Mutating an antibody Fv against an actinomycete ATP-binding protein

The target, an ATP-binding protein from Actinomycetes (possibly just one domain): MTPQAAQAAVDSACRRLRLPTVRAVIDEAVKVAEREQLTSHGFLAELLLAECDDRDRRSTLRRVAAAGFPRQKWLGDFDF

The starting Fv: VH: QVQLVQSGAEVKKPGSSVKVSCKASGYLFQFRTMHWVRQAPGQGLEWMGWIYAYDDETQYNEKFKGRVTITADKSTSTAYMELSSLRSEDTAVYYCARLSSIDSYWGQGTTVTVSS VL: DIQMTQSPSSLSASVGDRVTITCKASQNIDDRLAWYQQKPGKAPKSLISSASSLQSGVPSRFSGSGSGTDFTLTISSLQPEDFATYFCQQDYNTPLTFGQGTKVEIK

Predicted starting complex, target first:
């Protein structure tokens, strides 16, 4: 698989699997993983954990904001 | 192997500031949140805030009322915590920590003593 | 802010005893609770995450249970190296908050 084909496959897979954090950071994360000399399993684990961490952080921020706002504002946040 | 190595102990006078560093290695530093937690002698743990170094997003415990500033340098994988207008009750061990719902890793702690 | 209240504040027990420490949250936190062990002069060490998930390298005599507001850390057979202070911590909302700690002393 060429580097360009791999990049396109990762982008497409992240969209389908709803991994927006991995999709956003993958190119920079590869460089950091090389600098930190992560193993292949280590790199994959760290990417997935970064996705989990981001989801937890965003969920916490939404719960804190919701505690202070009217119900109507909540519905506006989900209007897509 | 995840490691968090903090700067050395500091002795400060009231009214001054302290800046503690935390060098991270062995993981994807900027894509995980870094937390700062302190512990006064004989006391429990107190969360100070976090930074997400990828975009420099921060959140602080309002108990510090703007006295705390958390920053990061992605190129060196180093987080910093600066506490200003120091008081004697700020005497504590300050920890950096990678906290999550799955695992946690802690620095060795940095003792900050505030005395005249 | 979510208050975390531990019971007891301290206890004395003998080697081999079953020790139970409870943690109560002031509101529902689902399973967003961790347990830490801390020995004097050392950083906290994670024992349990997500209320019941045992951390790597932690002896199986440690277990966690509960959800919602009531959580329990159990040491099934206390060992001499378990002399420490134990903290619960929630990560459901910021500010992250810790219980006040439970000091476990060997008789």
């Amino acid at each position: 698989m060429t580097p360009q084909a791999a990049q396109a496959a990762v982008d497409s897979a992240c969209r389908r699997l709803r991994l927006p954090t991995v999709r956003a950071v993958i190119d920079e994360a590869v460089k950091v993983a090389e600098r930190e000399q992560l193993t292949s399993h280590g790199f994959l684990a760290e990417l997935l954990l970064a996705e989990c961490d981001d989801r937890d952080r965003r969920s916490t921020l939404r719960r804190v904001a919701a505690a202070g706002f009217p119900r109507q504002k909540w519905l506006g946040d989900f209007d897509f | 192997q995840v490691q968090l190595v903090q700067s050395g102990a500091e002795v400060k006078k009231p009214g001054s500031s302290v800046k503690v560093s935390c060098k991270a290695s062995g993981y994807l530093f900027q894509f995980r949140t870094m937390h700062w937690v302190r512990q006064a002698p004989g006391q429990g743990l107190e969360w100070m805030g976090w930074i997400y170094a990828y975009d420099d997003e921060t959140q602080y415990n309002e108990k510090f009322k703007g006295r705390v500033t958390i920053t990061a340098d992605k190129s060196t994988s180093t987080a910093y915590m600066e506490l200003s207008s120091l008081r004697s009750e700020d005497t504590a061990v300050y920890y950096c920590a990678r906290l999550s719902s799955i695992d946690s890793y802690w620095g060795q702690g940095t003792t900050v003593t505030v005395s005249s | 802010d979510i208050q975390m209240t531990q019971s007891p504040s301290s206890l004395s027990a003998s080697v081999g005893d079953r020790v139970t420490i409870t943690c109560k949250a002031s509101q529902n936190i689902d399973d967003r609770l961790a347990w830490y062990q801390q020995k004097p002069g050392k950083a906290p060490k994670s024992l349990i995450s997500s209320a019941s998930s045992l951390q790597s390298g932690v002896p199986s005599r440690f277990s966690g249970s509960g959800s919602g507001t009531d959580f329990t850390l159990t040491i099934s057979s206390l060992q001499p190296e378990d002399f420490a202070t134990y903290f619960c911590q929630q990560d459901y909302n910021t500010p992250l908050t810790f219980g006040q700690g439970t000091k476990v002393e060997i008789k």

The site is mostly helical. It has a hydrophobic patch around V25, V32, L38 and F43, an acidic stretch through E46, D53 and D56, and a more basic end running from R57 to V64. Initially, CDR-H1 covers the patch and much of the acidic stretch, CDR-H2 meets R57, and CDR-L3 lies against T60 and R63.

Antibody positions carry VH or VL and are numbered sequentially along each chain; unlabelled residues belong to the target. Every structure and binding outcome here is predicted, and none has been measured.

Mutant 1 is VH Y52D + VH L99I + VL N93S. VH Y52 rests on R57, VH L99 grazes D53, and VL N93 brushes T60, R63 and V64. Together the mutations decrease predicted affinity. The aspartate forms a salt bridge with R57 but also sits near D54, while VH I99 makes no lasting contact. Repulsion from D54 and loss of the ring may outweigh the new bridge.

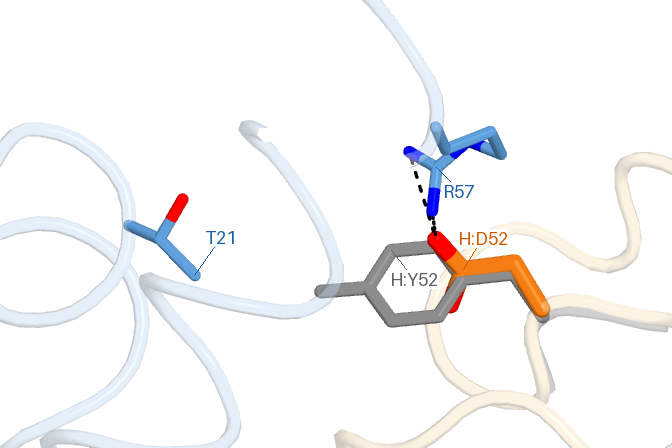
VH Y52D beside target T21 and R57, with the old side chain gray, the new one orange and target residues blue. Each close-up shows one of several predicted models, with close polar atoms joined by dashes; the description keeps to bonds found in a majority of the models.

Mutant 2 is VL N93T alone, replacing the asparagine that brushes T60, R63 and V64. It favors binding in the model and becomes the running best. Threonine touches those residues just as lightly, but VL D91 gains a backbone hydrogen bond with T60 and VH Q59 reaches L61, while VL T94 leaves T60. The branched side chain may help indirectly by reshaping CDR-L3.

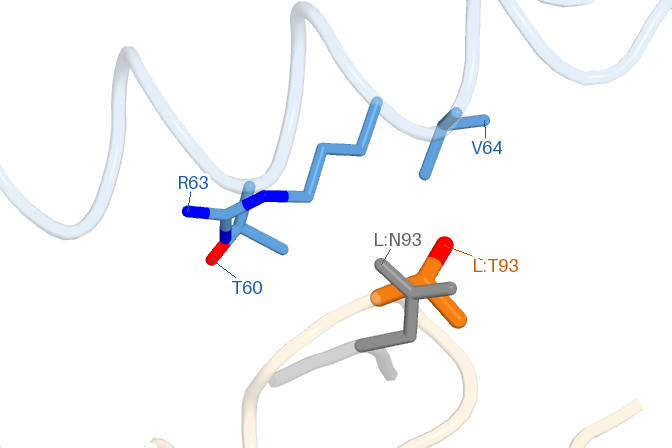
VL N93T with target T60, R63 and V64.

Mutant 3 is VH F31H + VL Y92W + VL T93E. VH F31 covers V25, E28 and A29, VL Y92 lies against R63 with a backbone hydrogen bond, and VL T93 is peripheral. For predicted binding, the combination is detrimental. Tryptophan preserves the R63 contacts and glutamate stays peripheral, but histidine retains only V25, and VH L28 slips off A33, L38 and F43. A more polar ring probably loosens CDR-H1 on the hydrophobic patch.

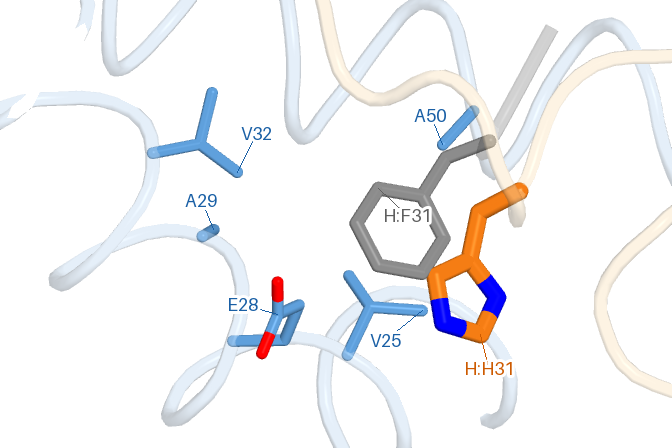
VH F31H with target V25, E28 and A29.

Mutant 4 is VH R32S. This arginine forms salt bridges with E46 and D53 and lies across L49 and A50. With serine in place, the binder is predicted to roughly match the running best, which stays unchanged. Serine only skims D53, and VH T33 loses its hydrogen bonds to that residue. The arginine apparently earns little overall, perhaps because stripping water from charged groups offsets the salt bridges.

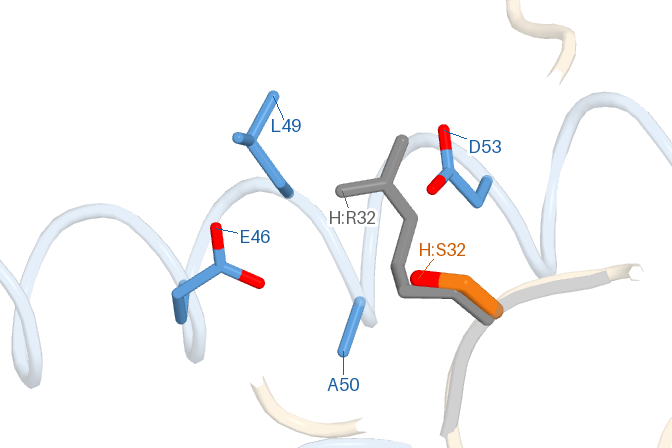
VH R32S with target E46, L49, A50 and D53.

Mutant 5 is VH R32F + VH T33D + VL Y92W. It replaces that same arginine, the threonine hydrogen-bonded to D53, and the tyrosine on R63. These mutations increase predicted affinity, and all are carried forward. Phenylalanine lies across E46, L49, A50 and D53, aspartate forms a salt bridge with R57, and tryptophan keeps the R63 contacts. VH L28 also gains a backbone hydrogen bond with E46. Nonpolar cover for L49 and A50 plus a new charge pair is a plausible explanation, though no mutation is isolated.

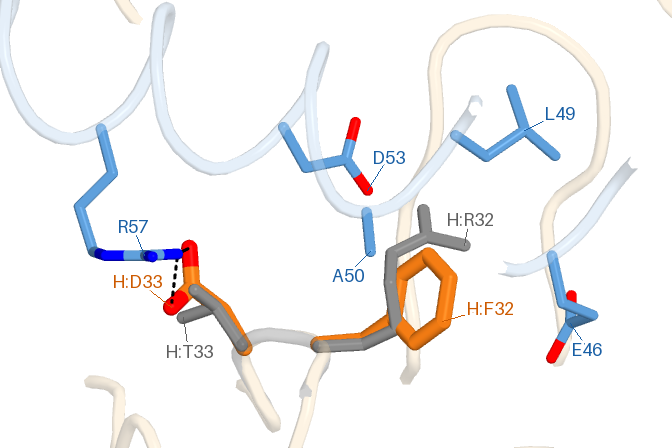
VH R32F + VH T33D with target E46, L49, A50, D53 and R57.

Mutant 6 is VH G26K + VH Y27R + VH R98K. VH G26 makes a backbone hydrogen bond with E36, VH Y27 skims the area around L38 and E46, and VH R98 pairs with E46. Computed affinity decreases sharply. The E36 bond survives, VH R27 takes over E46 and VH K98 switches to D53, but VH F32 loses E46, L49 and A50. The rearranged charges seem to come at the expense of more valuable packing.

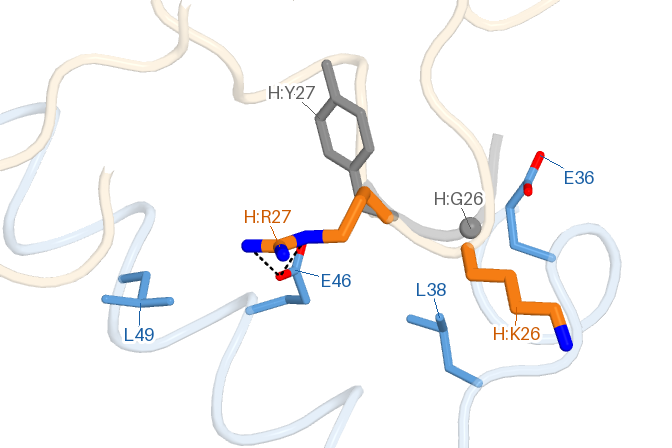
VH Y27R + VH G26K with target E36, L38, E46 and L49.

Mutant 7 is VH F32Y + VH Y54F + VH I102V. VH F32 spans E46 to D53, VH Y54 touches V25 and E28 and hydrogen-bonds to the A24 backbone, and VH I102 contacts L49. The set is predicted to disfavor binding. The new tyrosine keeps the packing and adds hydrogen bonds to the E46 and A50 backbone, and valine still reaches L49. VH F54, however, retains only V25. Losing its hydroxyl may be the cost, but the contacts don't settle it.

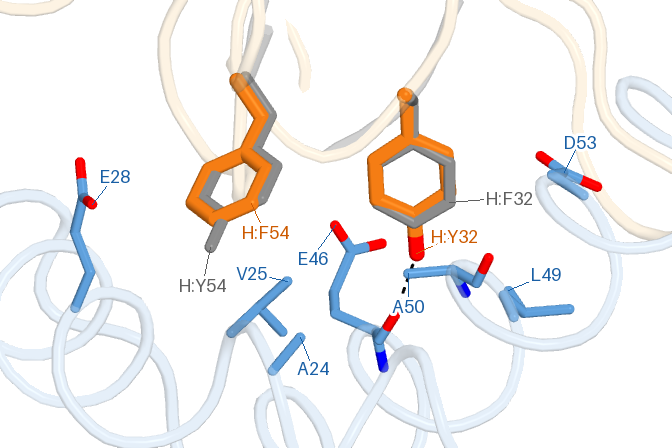
VH F32Y + VH Y54F with target A24, V25, E28, E46 and A50.

Mutant 8 is VH Q30F + VH F32V + VL D91L. VH Q30 hydrogen-bonds to E28, VH F32 covers L49 and A50, and VL D91 has its backbone bond with T60. For modelled binding, this is strongly detrimental. VH F30 finds V32, but both hydrogen bonds disappear and VH V32 reaches only D53. Valine is probably too short to replace the ring, with the lost bonds possibly adding to the damage.

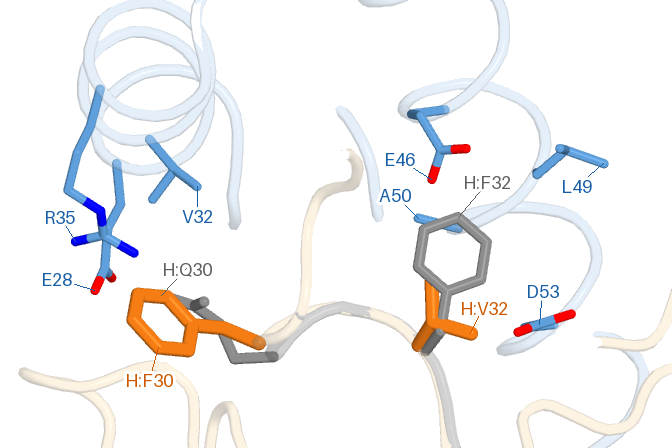
VH F32V + VH Q30F with target E28, V32, L49, A50 and D53.

Mutant 9 is VH F32W + VL W92E + VL T94R. The outgoing residues sit on the E46 to D53 stretch, R63 and V64, respectively. In the prediction, this binder falls far below the running best. No reliable bound arrangement emerges, so there are no new contacts to interpret. An oversized ring or an arginine near the basic end could be responsible, but that is guesswork.

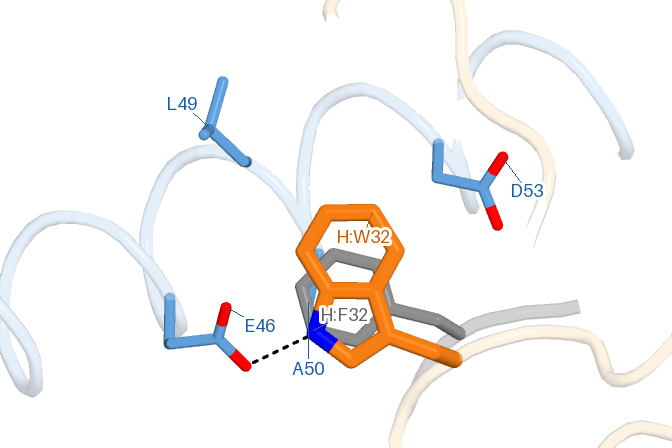
VH F32W with target E46, L49, A50 and D53.

Mutant 10 is VL W92R alone, replacing the ring that lies against R63. It decreases predicted affinity. Arginine still touches R63, now placing two positive charges together, and the backbone hydrogen bond moves to T60. VH W50 and VH Q59 both lose L61. Repulsion where an aromatic face used to sit is the likely cause.

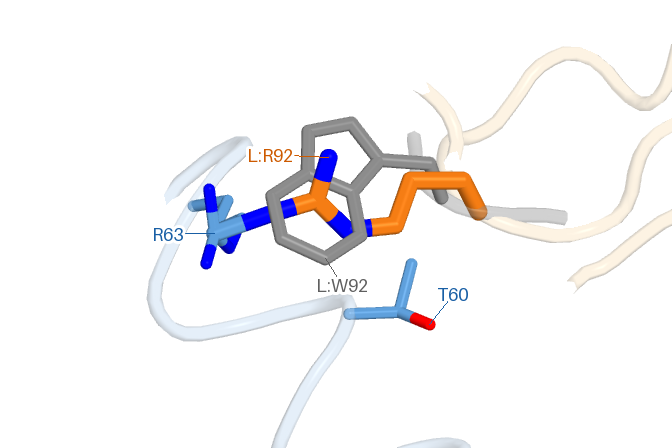
VL W92R with target T60 and R63.

Mutant 11 is VL D91M + VL T94L. The aspartate has the backbone bond with T60, and the threonine touches V64. The pair favors binding in the model and becomes the running best. Methionine only grazes T60, but leucine packs against both T60 and V64. VL R32 trades a hydrogen bond with T60 for a salt bridge with D56. Better hydrophobic cover could explain the gain, as could freeing VL R32 from a nearby negative charge.

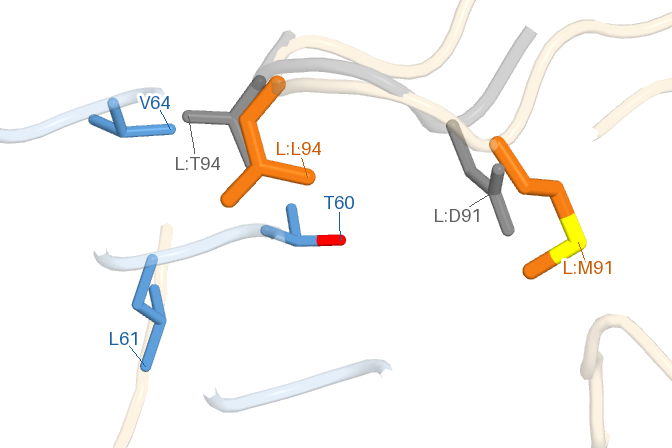
VL T94L + VL D91M with target T60, L61 and V64.

Mutant 12 is VH L28A + VH F32G + VH D103N. VH L28 nestles among V32, A33, L38, F43 and E46, VH F32 covers L49 and A50, and VH D103 grazes L49. The combination is highly detrimental to predicted binding. Alanine keeps only E46, glycine has no stable contact, and asparagine remains marginal. Polar contacts with E28, R35 and D56 also vanish. Removing two large hydrophobic side chains probably unseats the heavy chain.

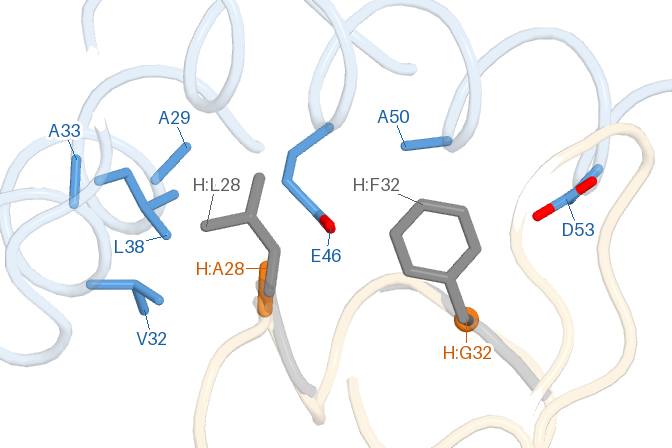
VH L28A + VH F32G with target V32, A33, L38, E46, A50 and D53.

Mutant 13 is VH M34S + VH S101L + VL S52T. Only VH S101 has a steady target contact, a hydrogen bond with D56. The binder is expected to perform about as well as the running best, and nothing is adopted. Leucine leans on D56 instead, VL R32 loses its salt bridge there, and the other two positions stay off the target. The added packing may balance the polar losses.

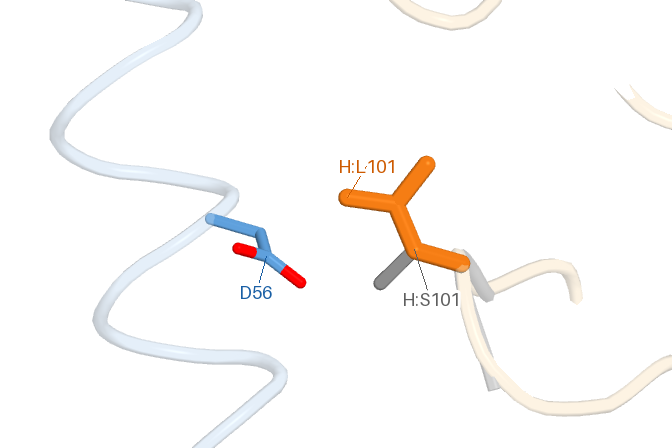
VH S101L with target D56.

Mutant 14 is VH M34S + VL S52T, at two positions without steady target contact. Predicted affinity is essentially unaltered. Neither replacement engages the target, which probably explains it. VH K74 loses a salt bridge with E28 and VH D33 comes near the like-charged D53, at no evident cost.

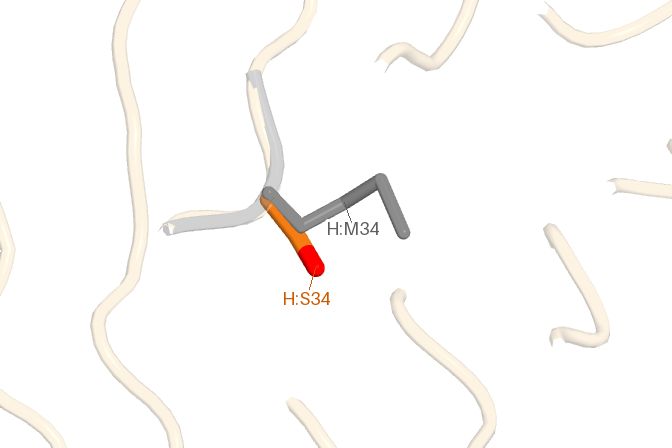
VH M34S, with no target residue close enough to draw.

Mutant 15 is VH S101L alone, replacing the serine bonded to D56. Its modelled influence on binding is neutral. Leucine again rests against D56, suggesting that this hydrogen bond can be exchanged for packing.

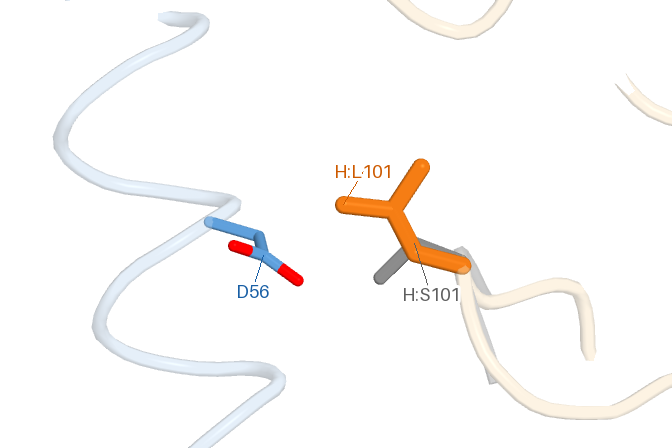
VH S101L by itself, with target D56.

Mutant 16 is VH M34S + VL S53N, and neither original residue has a lasting target contact. For predicted binding, the pair is neutral. Both replacements stay clear of the interface, and a new backbone hydrogen bond between VH S75 and R35 brings no apparent benefit.

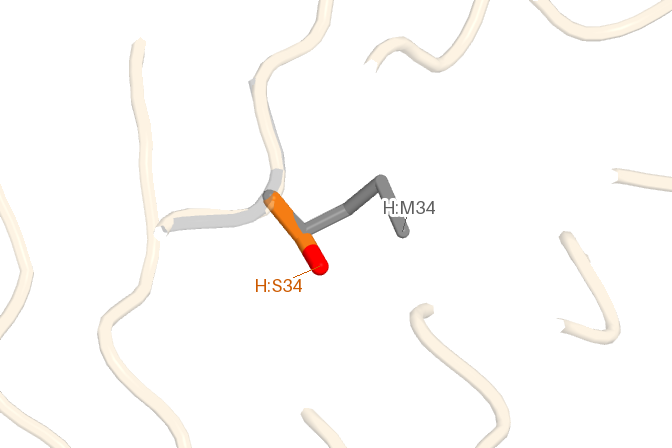
VH M34S, again without any target residue in drawing range.

The best design overall is mutant 11, which carries VH R32F + VH T33D and VL D91M + VL Y92W + VL N93T + VL T94L. It is predicted to bind far better than the starting Fv, with a confidently modelled interface.

Its sequence: VH: QVQLVQSGAEVKKPGSSVKVSCKASGYLFQFFDMHWVRQAPGQGLEWMGWIYAYDDETQYNEKFKGRVTITADKSTSTAYMELSSLRSEDTAVYYCARLSSIDSYWGQGTTVTVSS VL: DIQMTQSPSSLSASVGDRVTITCKASQNIDDRLAWYQQKPGKAPKSLISSASSLQSGVPSRFSGSGSGTDFTLTISSLQPEDFATYFCQQMWTLPLTFGQGTKVEIK

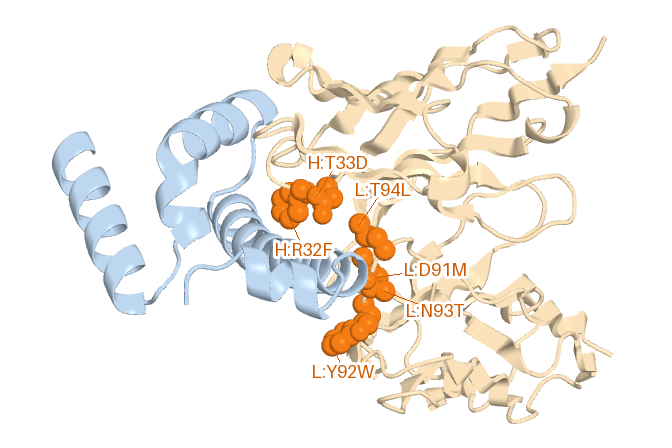
The final complex, with the target pale blue, the binder pale orange and side chains that differ from the start as orange spheres.

For this target, the predictions favor hydrophobic packing along the helices, supported by selected charge pairs. CDR-H1 carries much of the interface, with leucine at VH 28 in the V32/L38/F43 patch, phenylalanine at VH 31 on V25 and A29, and phenylalanine at VH 32 over L49 and A50. At the other end, they favor an aromatic at VL 92 against R63, threonine at VL 93, and leucine at VL 94 on T60 and V64, accompanied by methionine at VL 91. The charge pairs to keep are VH D33 with R57, VH R98 with E46, and VL R32 with D56. Tyrosines at VH 52 and VH 54 also look worth retaining, whereas VH 34, VH 101, VL 52 and VL 53 tolerate the replacements tried.

The predictions argue against positive charge at VL 92, shrinking the hydrophobic side chains of CDR-H1, and chasing salt bridges at the expense of packing. Only VL 92 and VL 93 have a gain or loss isolated by a single mutation, so the other preferences are more tentative.